How do you hold a protein surface that offers both charge and grease? The patch in this talk has two arginines on one loop, a tyrosine and a methionine beside them, a polar loop nearby, and a helix with leucine, isoleucine, methionine and a further arginine. A binder must answer the positive charge without paying to bury polar groups, and cover the greasy parts without leaving gaps.

The target is a bacterial anti-sigma factor antagonist, a protein from the switches that control sigma factors. Its sequence, or possibly one domain of it, is this: MSKFKIIQISQQNDVAILTLQERRIYMNKSEQLREELTHFLHRGDKKIVVDLSKVNVMNSAGLGALIALQNEVDKRKGQLIIAGLQPLMQEIFDRMRLEQLFKIEKDVPAALRALQA

The binder is a minibinder of 72 residues, and it starts as this: PSVLERLVRALERAVRNGNIREAARAMRELAREIKRSEDEEEKEKALDEVVDAVESSGSSRLQRLLVRLFEF

The two are predicted to dock like this:
Amino acid sequence: MSKFKIIQISQQNDVAILTLQERRIYMNKSEQLREELTHFLHRGDKKIVVDLSKVNVMNSAGLGALIALQNEVDKRKGQLIIAGLQPLMQEIFDRMRLEQLFKIEKDVPAALRALQA
Amino acid sequence: PSVLERLVRALERAVRNGNIREAARAMRELAREIKRSEDEEEKEKALDEVVDAVESSGSSRLQRLLVRLFEF
């Protein structure tokens, strides 16, 4: 099975950029996202930007996959930034208070600047 | 047409007509019927169409309702 169908991985310097290619992460797509993030974690990256600019909506299982990613990045003393929340995703993040768990930037360039301190 | 198909069309009509109350009623019925459905393809299609209708409405009220009602 191909390891990455939802996630496109690119690199800028020491930062991995995970771009989610699906507009909607629910039903079986949320399980697929969890599997792909688990595979990604084997790379050992410590600086990660998750680009959600193409994602319209995500269910709680998909959000759980992102929370699990944050936890693993924390264990390796890395940094994770969420970038590019669309309006419906912002409503979801607000309702679930996810700004308390994630660092959020407007877009990928802003996230990259935040990681280059 | 299935129950889900009829409800999606009712939602789409209400959105086109600017009738937010009617759209909200259709969304509540859709949330219940999607939860009951055992046909995963039908559920996913209906969810996609509900999200499309809510987006096209431009209504923050319907967006907030979508987040409350649907456990997708």
């Amino acid at each position: 099975m191909s390891k990455f169908k939802i996630i496109q991985i690119s690199q800028q310097n020491d930062v991995a950029i995970l771009t989610l290619q699906e507009r909607r992460i629910y039903m079986n797509k949320s399980e697929q996202l969890r599997e792909e993030l688990t595979h990604f974690l084997h790379r050992g990256d410590k600086k990660i930007v998750v680009d959600l600019s193409k994602v319209n909506v995500m269910n709680s299982a998909g959000l759980g996959a992102l929370i699990a990613l944050q936890n693993e990045v924390d264990k390796r003393k890395g940094q994770l930034i969420i970038a590019g929340l669309q309006p419906l995703m912002q409503e979801i993040f607000d309702r679930m208070r996810l700004e308390q768990l994630f660092k959020i930037e407007k877009d990928v360039p802003a996230a990259l600047r935040a990681l280059q301190a | 047409p299935s129950v889900l198909e009829r409800l999606v069309r009712a939602l789409e009509r209400a959105v086109r007509n600017g009738n937010i109350r009617e759209a909200a009623r259709a969304m509540r019925e859709l949330a219940r019927e999607i939860k009951r459905s055992e046909d995963e393809e039908e559920k996913e299609k209906a969810l996609d169409e509900v999200v499309d209708a809510v987006e096209s409405s431009g209504s923050s009220r319907l967006q907030r309702l979508l987040v409350r009602l649907f456990e997708f």

Everything I show, structures and outcomes alike, is computed by a structure prediction model, and no experiment has checked it.

In the starting model, two binder helices do the work. On helix 3, E44 and L47 cover the target's M27 and Y26, V51 sits on R24 and V57, and the acids D48, D52 and E55 face R23 and R24. On helix 4, Q63, R64, L66, V67 and R68 lie along the target helix from L88 to R95. At the tail, F72 reaches Y26, V57 and N59. Each variant below is compared with the best design so far.

The modeled complex suggests that D48L + D52E, versus the best design so far, greatly loosens binding to the target. Before the edits, binder D48 pairs with target R24 and hydrogen-bonds to Y26, while D52 pairs with R23 and R24. Afterwards neither new residue has a confidently placed contact. Leucine cannot answer an arginine's charge, which may be part of the trouble, but two edits came together here. The starting design stays.

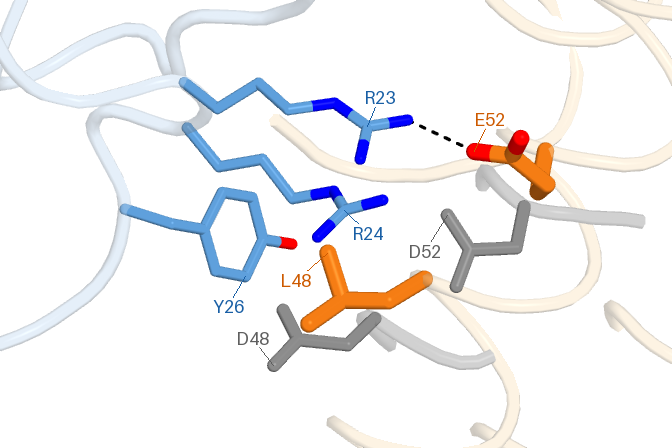
Close-up of D48L + D52E beside target R23, R24 and Y26, with the old side chains gray, the new ones orange and the target's residues blue. Each close-up shows one of several predicted models, with close polar atoms joined by dashes; only those that persist from model to model count as bonds in the text.

Computationally, the binder carrying D52E + R64A bound comparably to the best design so far. E52 keeps both salt bridges, to the target's R23 and R24. On helix 4, R64 lay against target E91, and A64 hardly reaches it. Losing that contact costs nothing visible in this pair, perhaps because it sits at the rim. The starting design is still the one to beat.

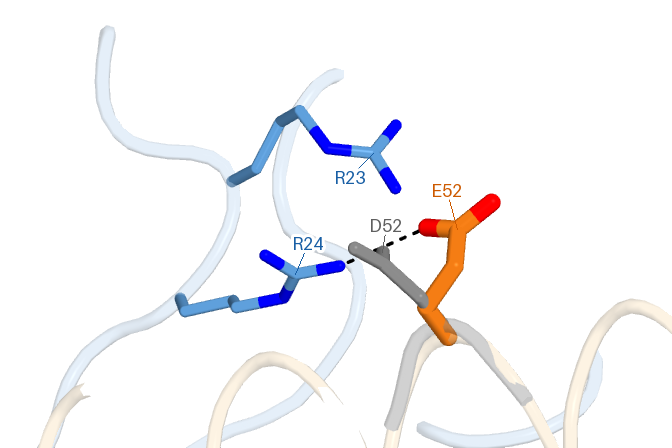
Close-up of D52E beside target R23 and R24.

Flag on E40L: possible no-op for predicted affinity. This is an edit on helix 3, where E40 only grazes the target's M27. L40 packs against that methionine, greasy on greasy, yet the prediction does not move. Presumably the added contact is too small to matter. The edit is not carried forward.

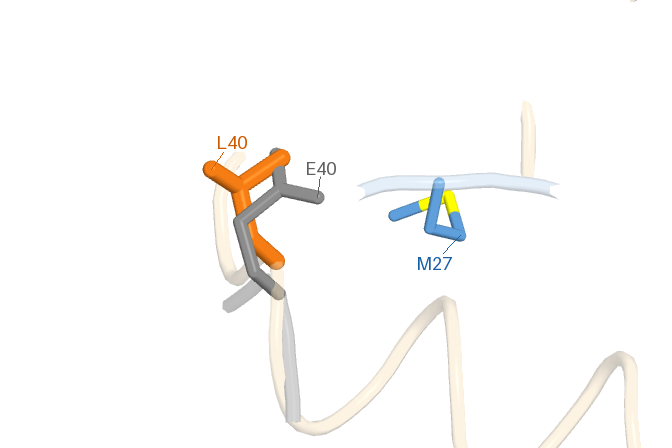
Close-up of E40L beside target M27.

The D52E change, now on its own, seems to do nothing to predicted binding. The longer acid makes the same salt bridges to target R23 and R24 as the aspartate did, and that shared charge is the likely reason. It also sharpens our first variant: since D52E alone is neutral, the large predicted loss there needed D48L, either by itself or in combination. The starting design stays.

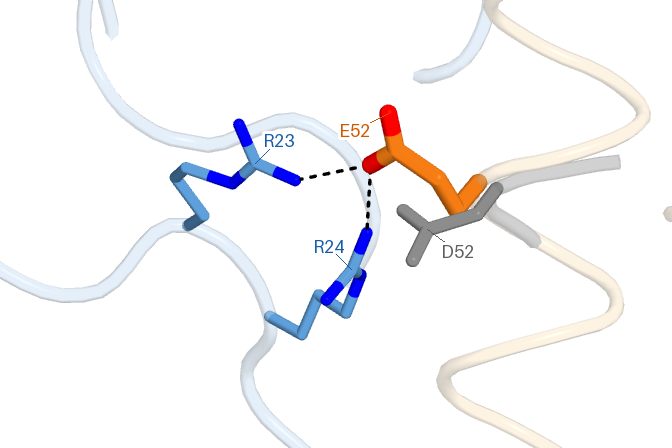
Close-up of D52E as a single edit, beside target R23 and R24.

The modeled complex suggests that E40Q, versus the best design so far, does not change binding to the target. The glutamate brushes M27, and so does the glutamine. Removing a charge that has no charged partner in the model would be expected to matter little. Nothing is carried forward.

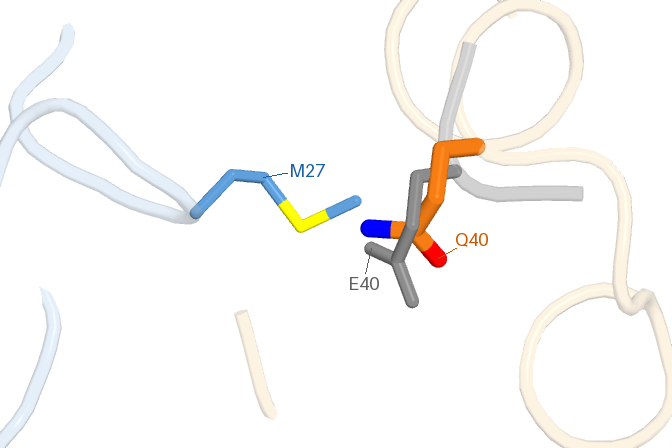
Close-up of E40Q beside target M27.

Computationally, the binder carrying D52N bound comparably to the best design so far. The salt bridges from D52 to target R23 and R24 go, and N52 offers a hydrogen bond to R24 instead. Next door, D48 shifts its backbone hydrogen bond from Y26 to R24. A polar side chain seems to be enough at position 52, perhaps because other acids still face the arginines. The starting design remains in place.

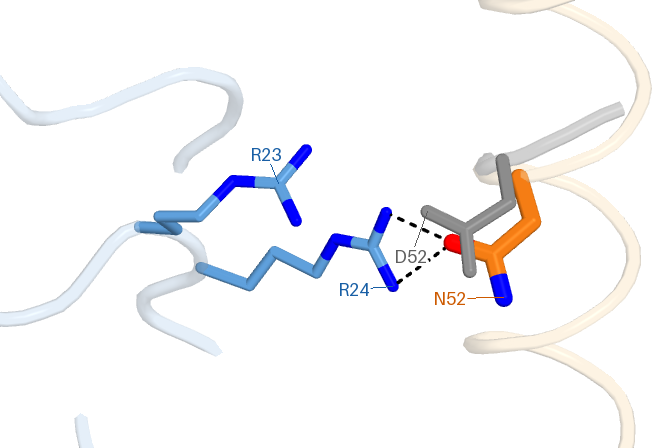
Close-up of D52N beside target R23 and R24.

Flag on F70M: possible affinity gain, by prediction. F70, near the end of helix 4, has no lasting contact with the target. M70 packs on the target's Y26, V57 and N59, and its backbone hydrogen-bonds with that of S60. Some contacts are traded away: L66 leaves L88, and F72 leaves Y26. The slim, flexible methionine may simply fit this pocket better than a bulky aromatic ring. F70M is carried forward and becomes the best design so far.

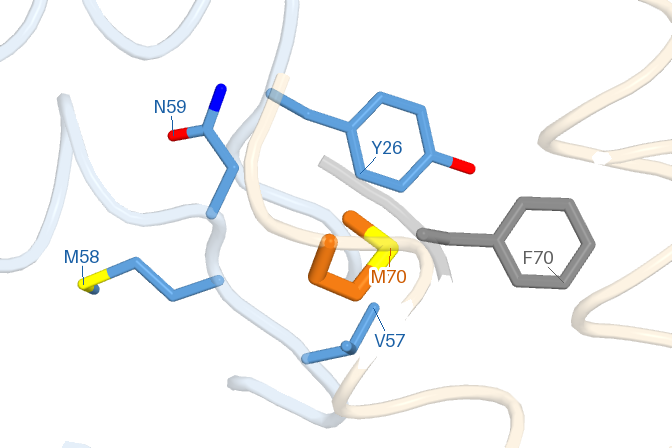
Close-up of F70M beside target Y26, V57, M58 and N59, with the old binder laid onto the new pose.

The E38S change seems to do nothing to predicted binding. Residue 38 sits in a binder loop, and neither the glutamate nor the serine has a lasting contact with the target. With no contact to gain or lose, a flat result is unsurprising. The design with M70 stays.

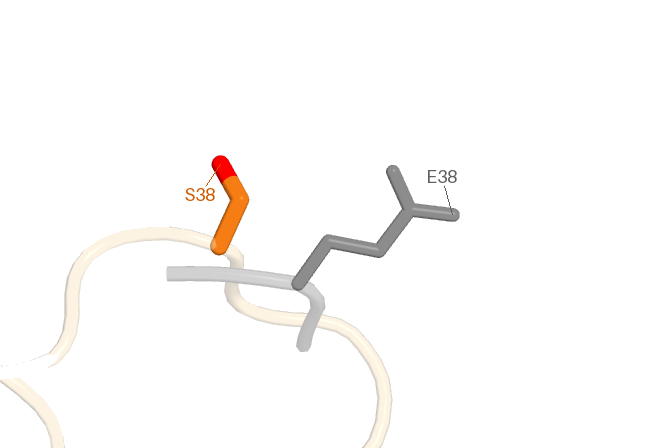
Close-up of E38S, with no target residue close enough to be drawn.

The modeled complex suggests that V51E, versus the best design so far, loosens binding to the target. On paper, E51 looks busy: it makes salt bridges with R23 and R24 and a hydrogen bond to N56, where V51 had packed on R24 and V57. But the whole pose shifts, and L47 gives up its packing on M27. My inference is that a charged side chain is a poor replacement for a small greasy one at this spot, even with arginines in reach. V51 is kept.

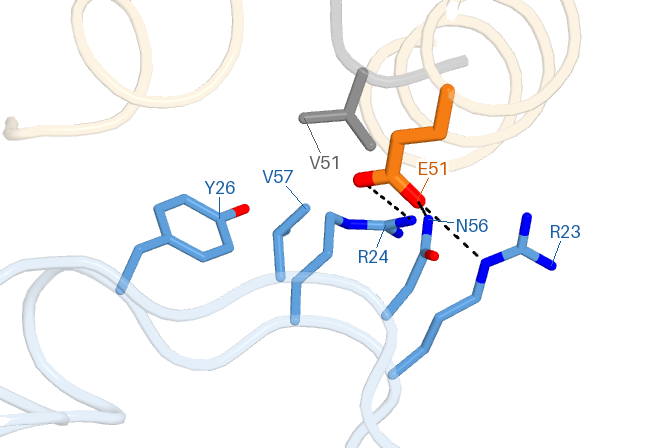
Close-up of V51E beside target R23, R24, Y26, N56 and V57.

Computationally, the binder carrying V67G + M70H bound unfavorably compared with the best design so far. V67 had packed on target E91, I92 and R95, and G67 merely grazes that helix. M70 had packed on Y26, V57 and N59, and H70 keeps only light touches on the loop, without the backbone hydrogen bond to S60. Both edits remove greasy surface, a plausible cause, but nothing here tells us how to divide the blame. Neither is carried forward.

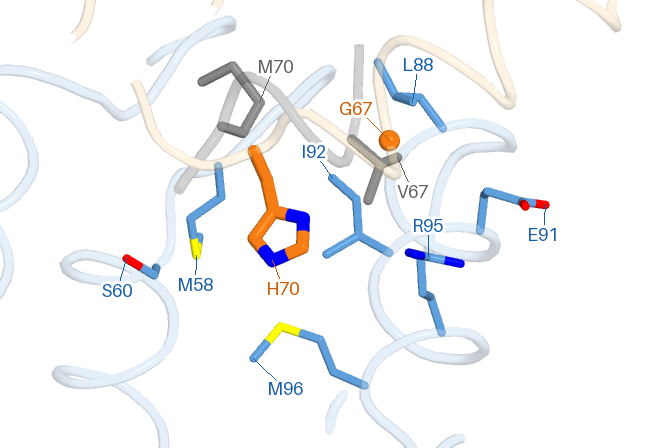
Close-up of V67G + M70H beside target M58, S60, L88, E91, I92, R95 and M96.

Flag on D48Q: possible affinity loss, again as a prediction. Q48 keeps the backbone hydrogen bonds to target R24 and Y26, but the further hydrogen bond that D48 makes to Y26 is gone. M70 also lets go of V57. Glutamine is polar but uncharged, so the loss may reflect a need for negative charge beside R24. D48 stays in the best design so far.

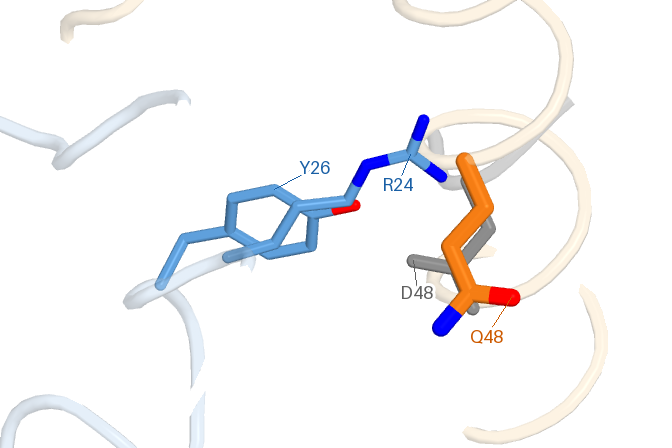
Close-up of D48Q beside target R24 and Y26.

The R68P + F72L change seems to help predicted binding. R68 had packed against target R95, positive beside positive, and P68 scarcely reaches it. F72 had only light contact with N59 and S60, and L72 touches S60 alone. Meanwhile M70 gains packing on M58. Relief of the like-charge clash is a reasonable guess, but the two edits are never separated, so they share the credit. Both are carried forward.

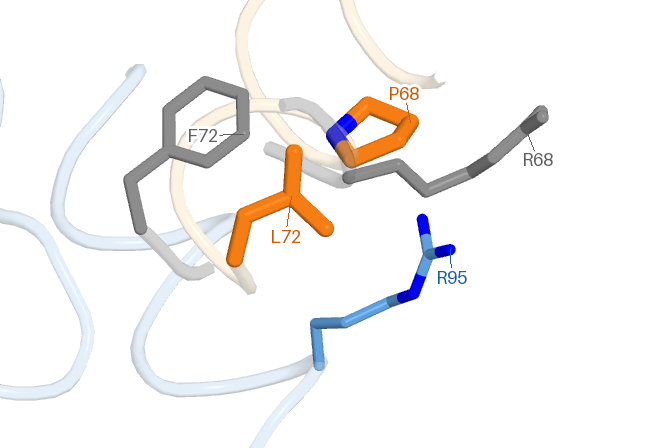
Close-up of R68P + F72L beside target R95.

The modeled complex suggests that E44A + Q63D, versus the best design so far, greatly loosens binding to the target. A44 still packs on M27, but the hydrogen bond from E44 to target N28 is lost. Residue 63 grazes L88 before and after, now with an acid against a greasy side chain. Those are small changes for so large a predicted drop, and the contacts do not really account for it. The best design so far is unchanged.

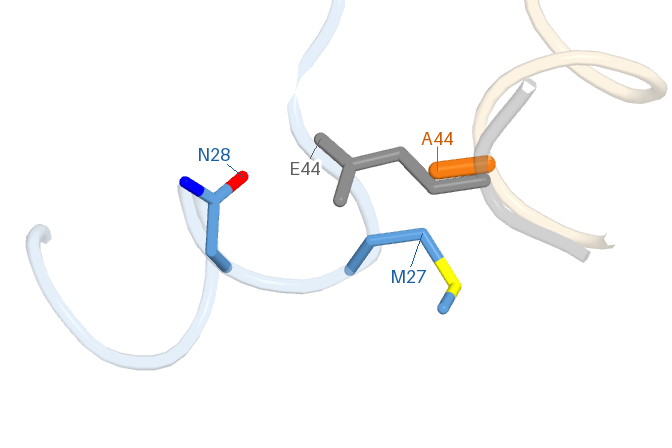
Close-up of E44A beside target M27 and N28.

Computationally, the binder carrying M70Q bound far less favorably than the best design so far. By now M70 packs on Y26, V57, M58, N59 and I92, with its backbone bonded to S60. With Q70, the model no longer places the residue confidently. Glutamine is close to methionine in size but strongly polar, so the likely problem is polarity in a greasy pocket. M70 stays.

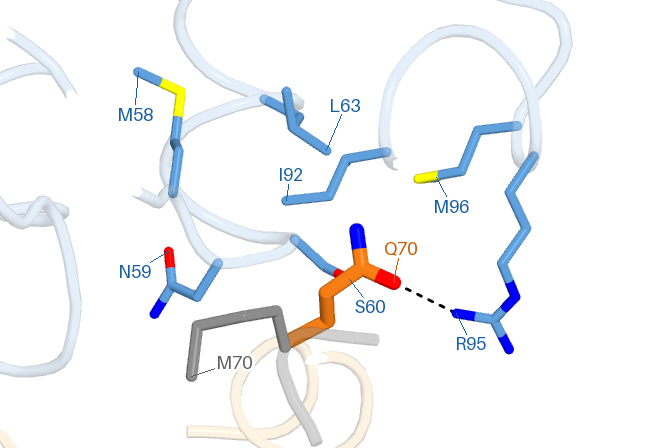
Close-up of M70Q beside target M58, N59, S60, L63, I92, R95 and M96.

Flag on P68I + M70P: possible large affinity loss, in the prediction. I68 has no lasting contact with the target. P70 holds on to S60 but gives up the packing on Y26, V57, M58, N59 and I92. Helix 3 suffers too, as E40 and E44 come off M27. The shorter proline probably cannot fill methionine's space, although the edits are not isolated from each other. Neither is kept.

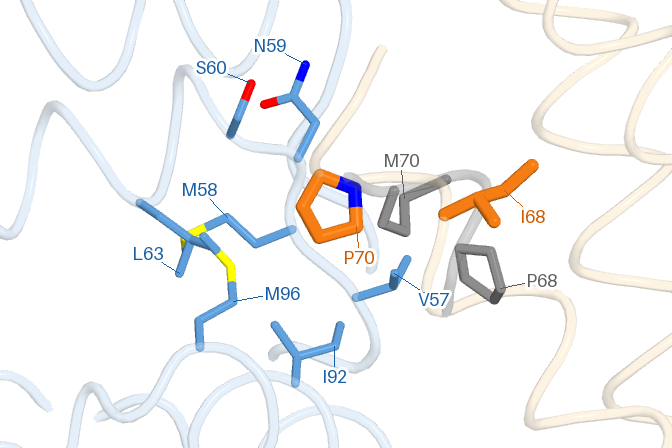
Close-up of P68I + M70P beside target V57, M58, N59, S60, L63, I92 and M96.

The L47N change seems to hurt predicted binding badly. L47, in the middle of helix 3, packs on target Y26 and M27. With N47 in its place, the model finds no contact it can trust. A small polar side chain is a poor match for that greasy pair, which may be why the arrangement fails. L47 stays.

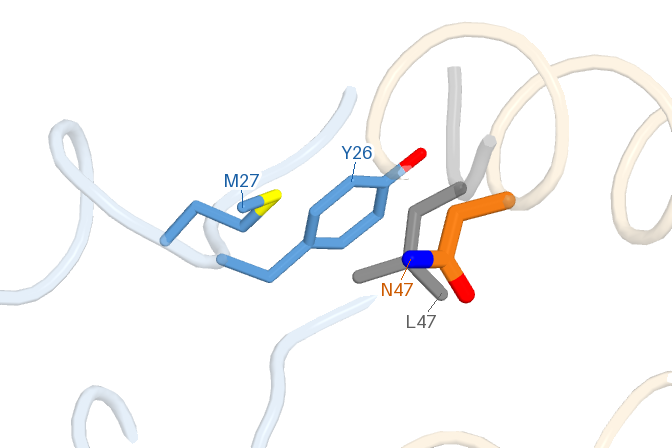
Close-up of L47N beside target Y26 and M27.

The modeled complex suggests that E71L, versus the best design so far, tightens binding to the target by a large margin. What makes this instructive is that E71 had a salt bridge with target R95, and the edit gives it up. L71 packs on R95 and also on M96. The inference is that greasy cover is worth more here than one charge pair. E71L is carried forward and sets the new standard.

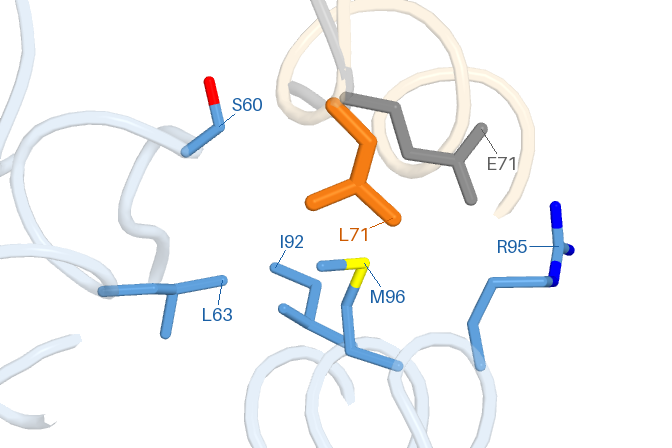
Close-up of E71L beside target S60, L63, I92, R95 and M96.

Computationally, the binder carrying E40N bound comparably to the best design so far. E40 now packs on M27, and N40 does the same. With that contact preserved, the swap of one polar side chain for another passes without effect. The best design so far keeps E40.

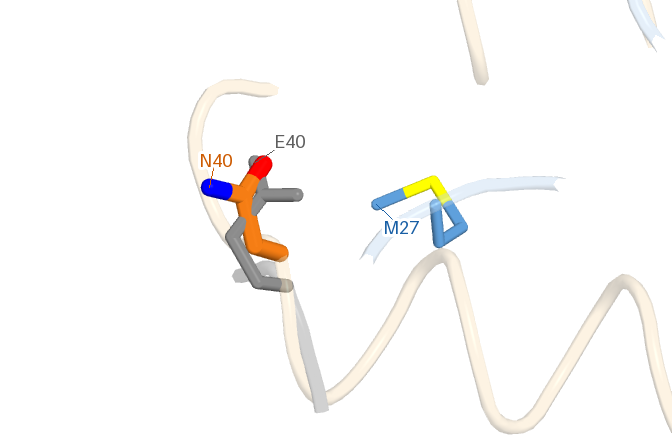
Close-up of E40N beside target M27.

Flag on L65A + L66A: possible no-op for predicted affinity. L65 has no lasting contact with the target, and nor does A65. L66 had packed on L88, and A66 does not. M70 also loses its packing on Y26, M58 and N59, while D48 gains a salt bridge with R24 and backbone hydrogen bonds to R24 and Y26. Perhaps those gains offset the losses. The pair is not carried forward.

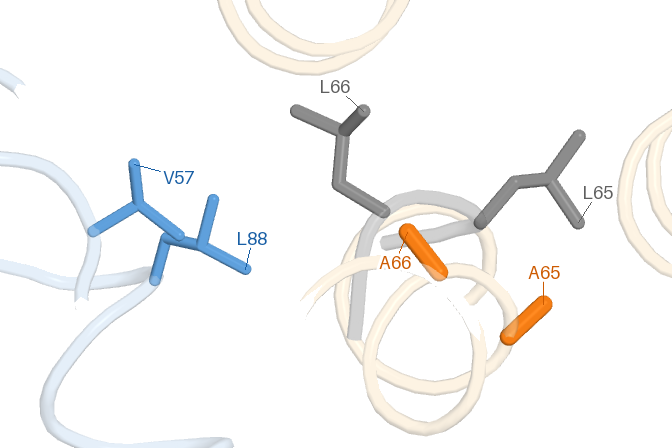
Close-up of L65A + L66A beside target V57 and L88.

So the overall best is the design carrying F70M, R68P, F72L and E71L, predicted to bind far better than the start, with a confidently modeled interface: PSVLERLVRALERAVRNGNIREAARAMRELAREIKRSEDEEEKEKALDEVVDAVESSGSSRLQRLLVPLMLL

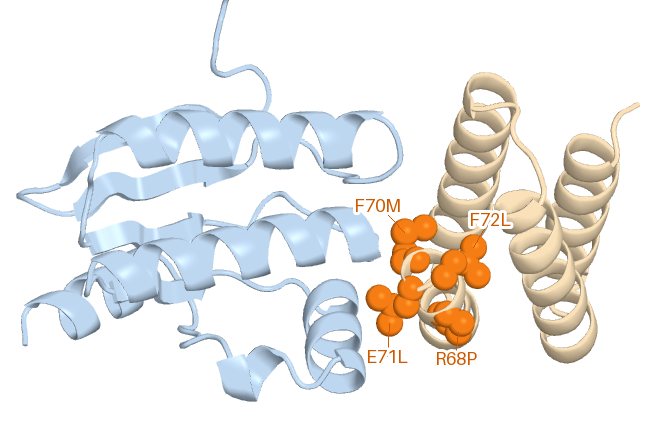
The whole final complex, with the target pale blue, the binder pale orange and the side chains that differ from the start as orange spheres.

What, then, does this target want from a binder? The predictions favor a greasy core with acids placed beside it. At position 70, they favor methionine, reaching Y26, V57, M58, N59 and I92. Phenylalanine does less well and glutamine far worse, while histidine and proline fail in company with other edits. At 71, leucine over R95 and M96 is preferred to a glutamate paired with R95. At 47, keep leucine on Y26 and M27 and avoid asparagine. At 51, keep valine and avoid glutamate, whatever salt bridges it promises.

Charge matters most at 48, where aspartate beside R24 and Y26 is favored over glutamine and, most likely, over leucine. Position 52 is more relaxed: aspartate, glutamate and asparagine all serve. Position 40 accepts glutamate, leucine, glutamine or asparagine, so it is a poor place to look for gains.

Some lessons stay tentative. Valine at 67 looks worth keeping, but glycine was tried only alongside M70H. Proline at 68 and leucine at 72 arrived together, though keeping positive charge away from R95 is sensible. E44 and Q63 are best left alone, without our knowing which matters. R64 and L66 appear replaceable by alanine, each judged only in a pair. If you design against this patch, the predictions favor filling the greasy pocket first, then setting an acid beside R24, and not trading the first for more of the second.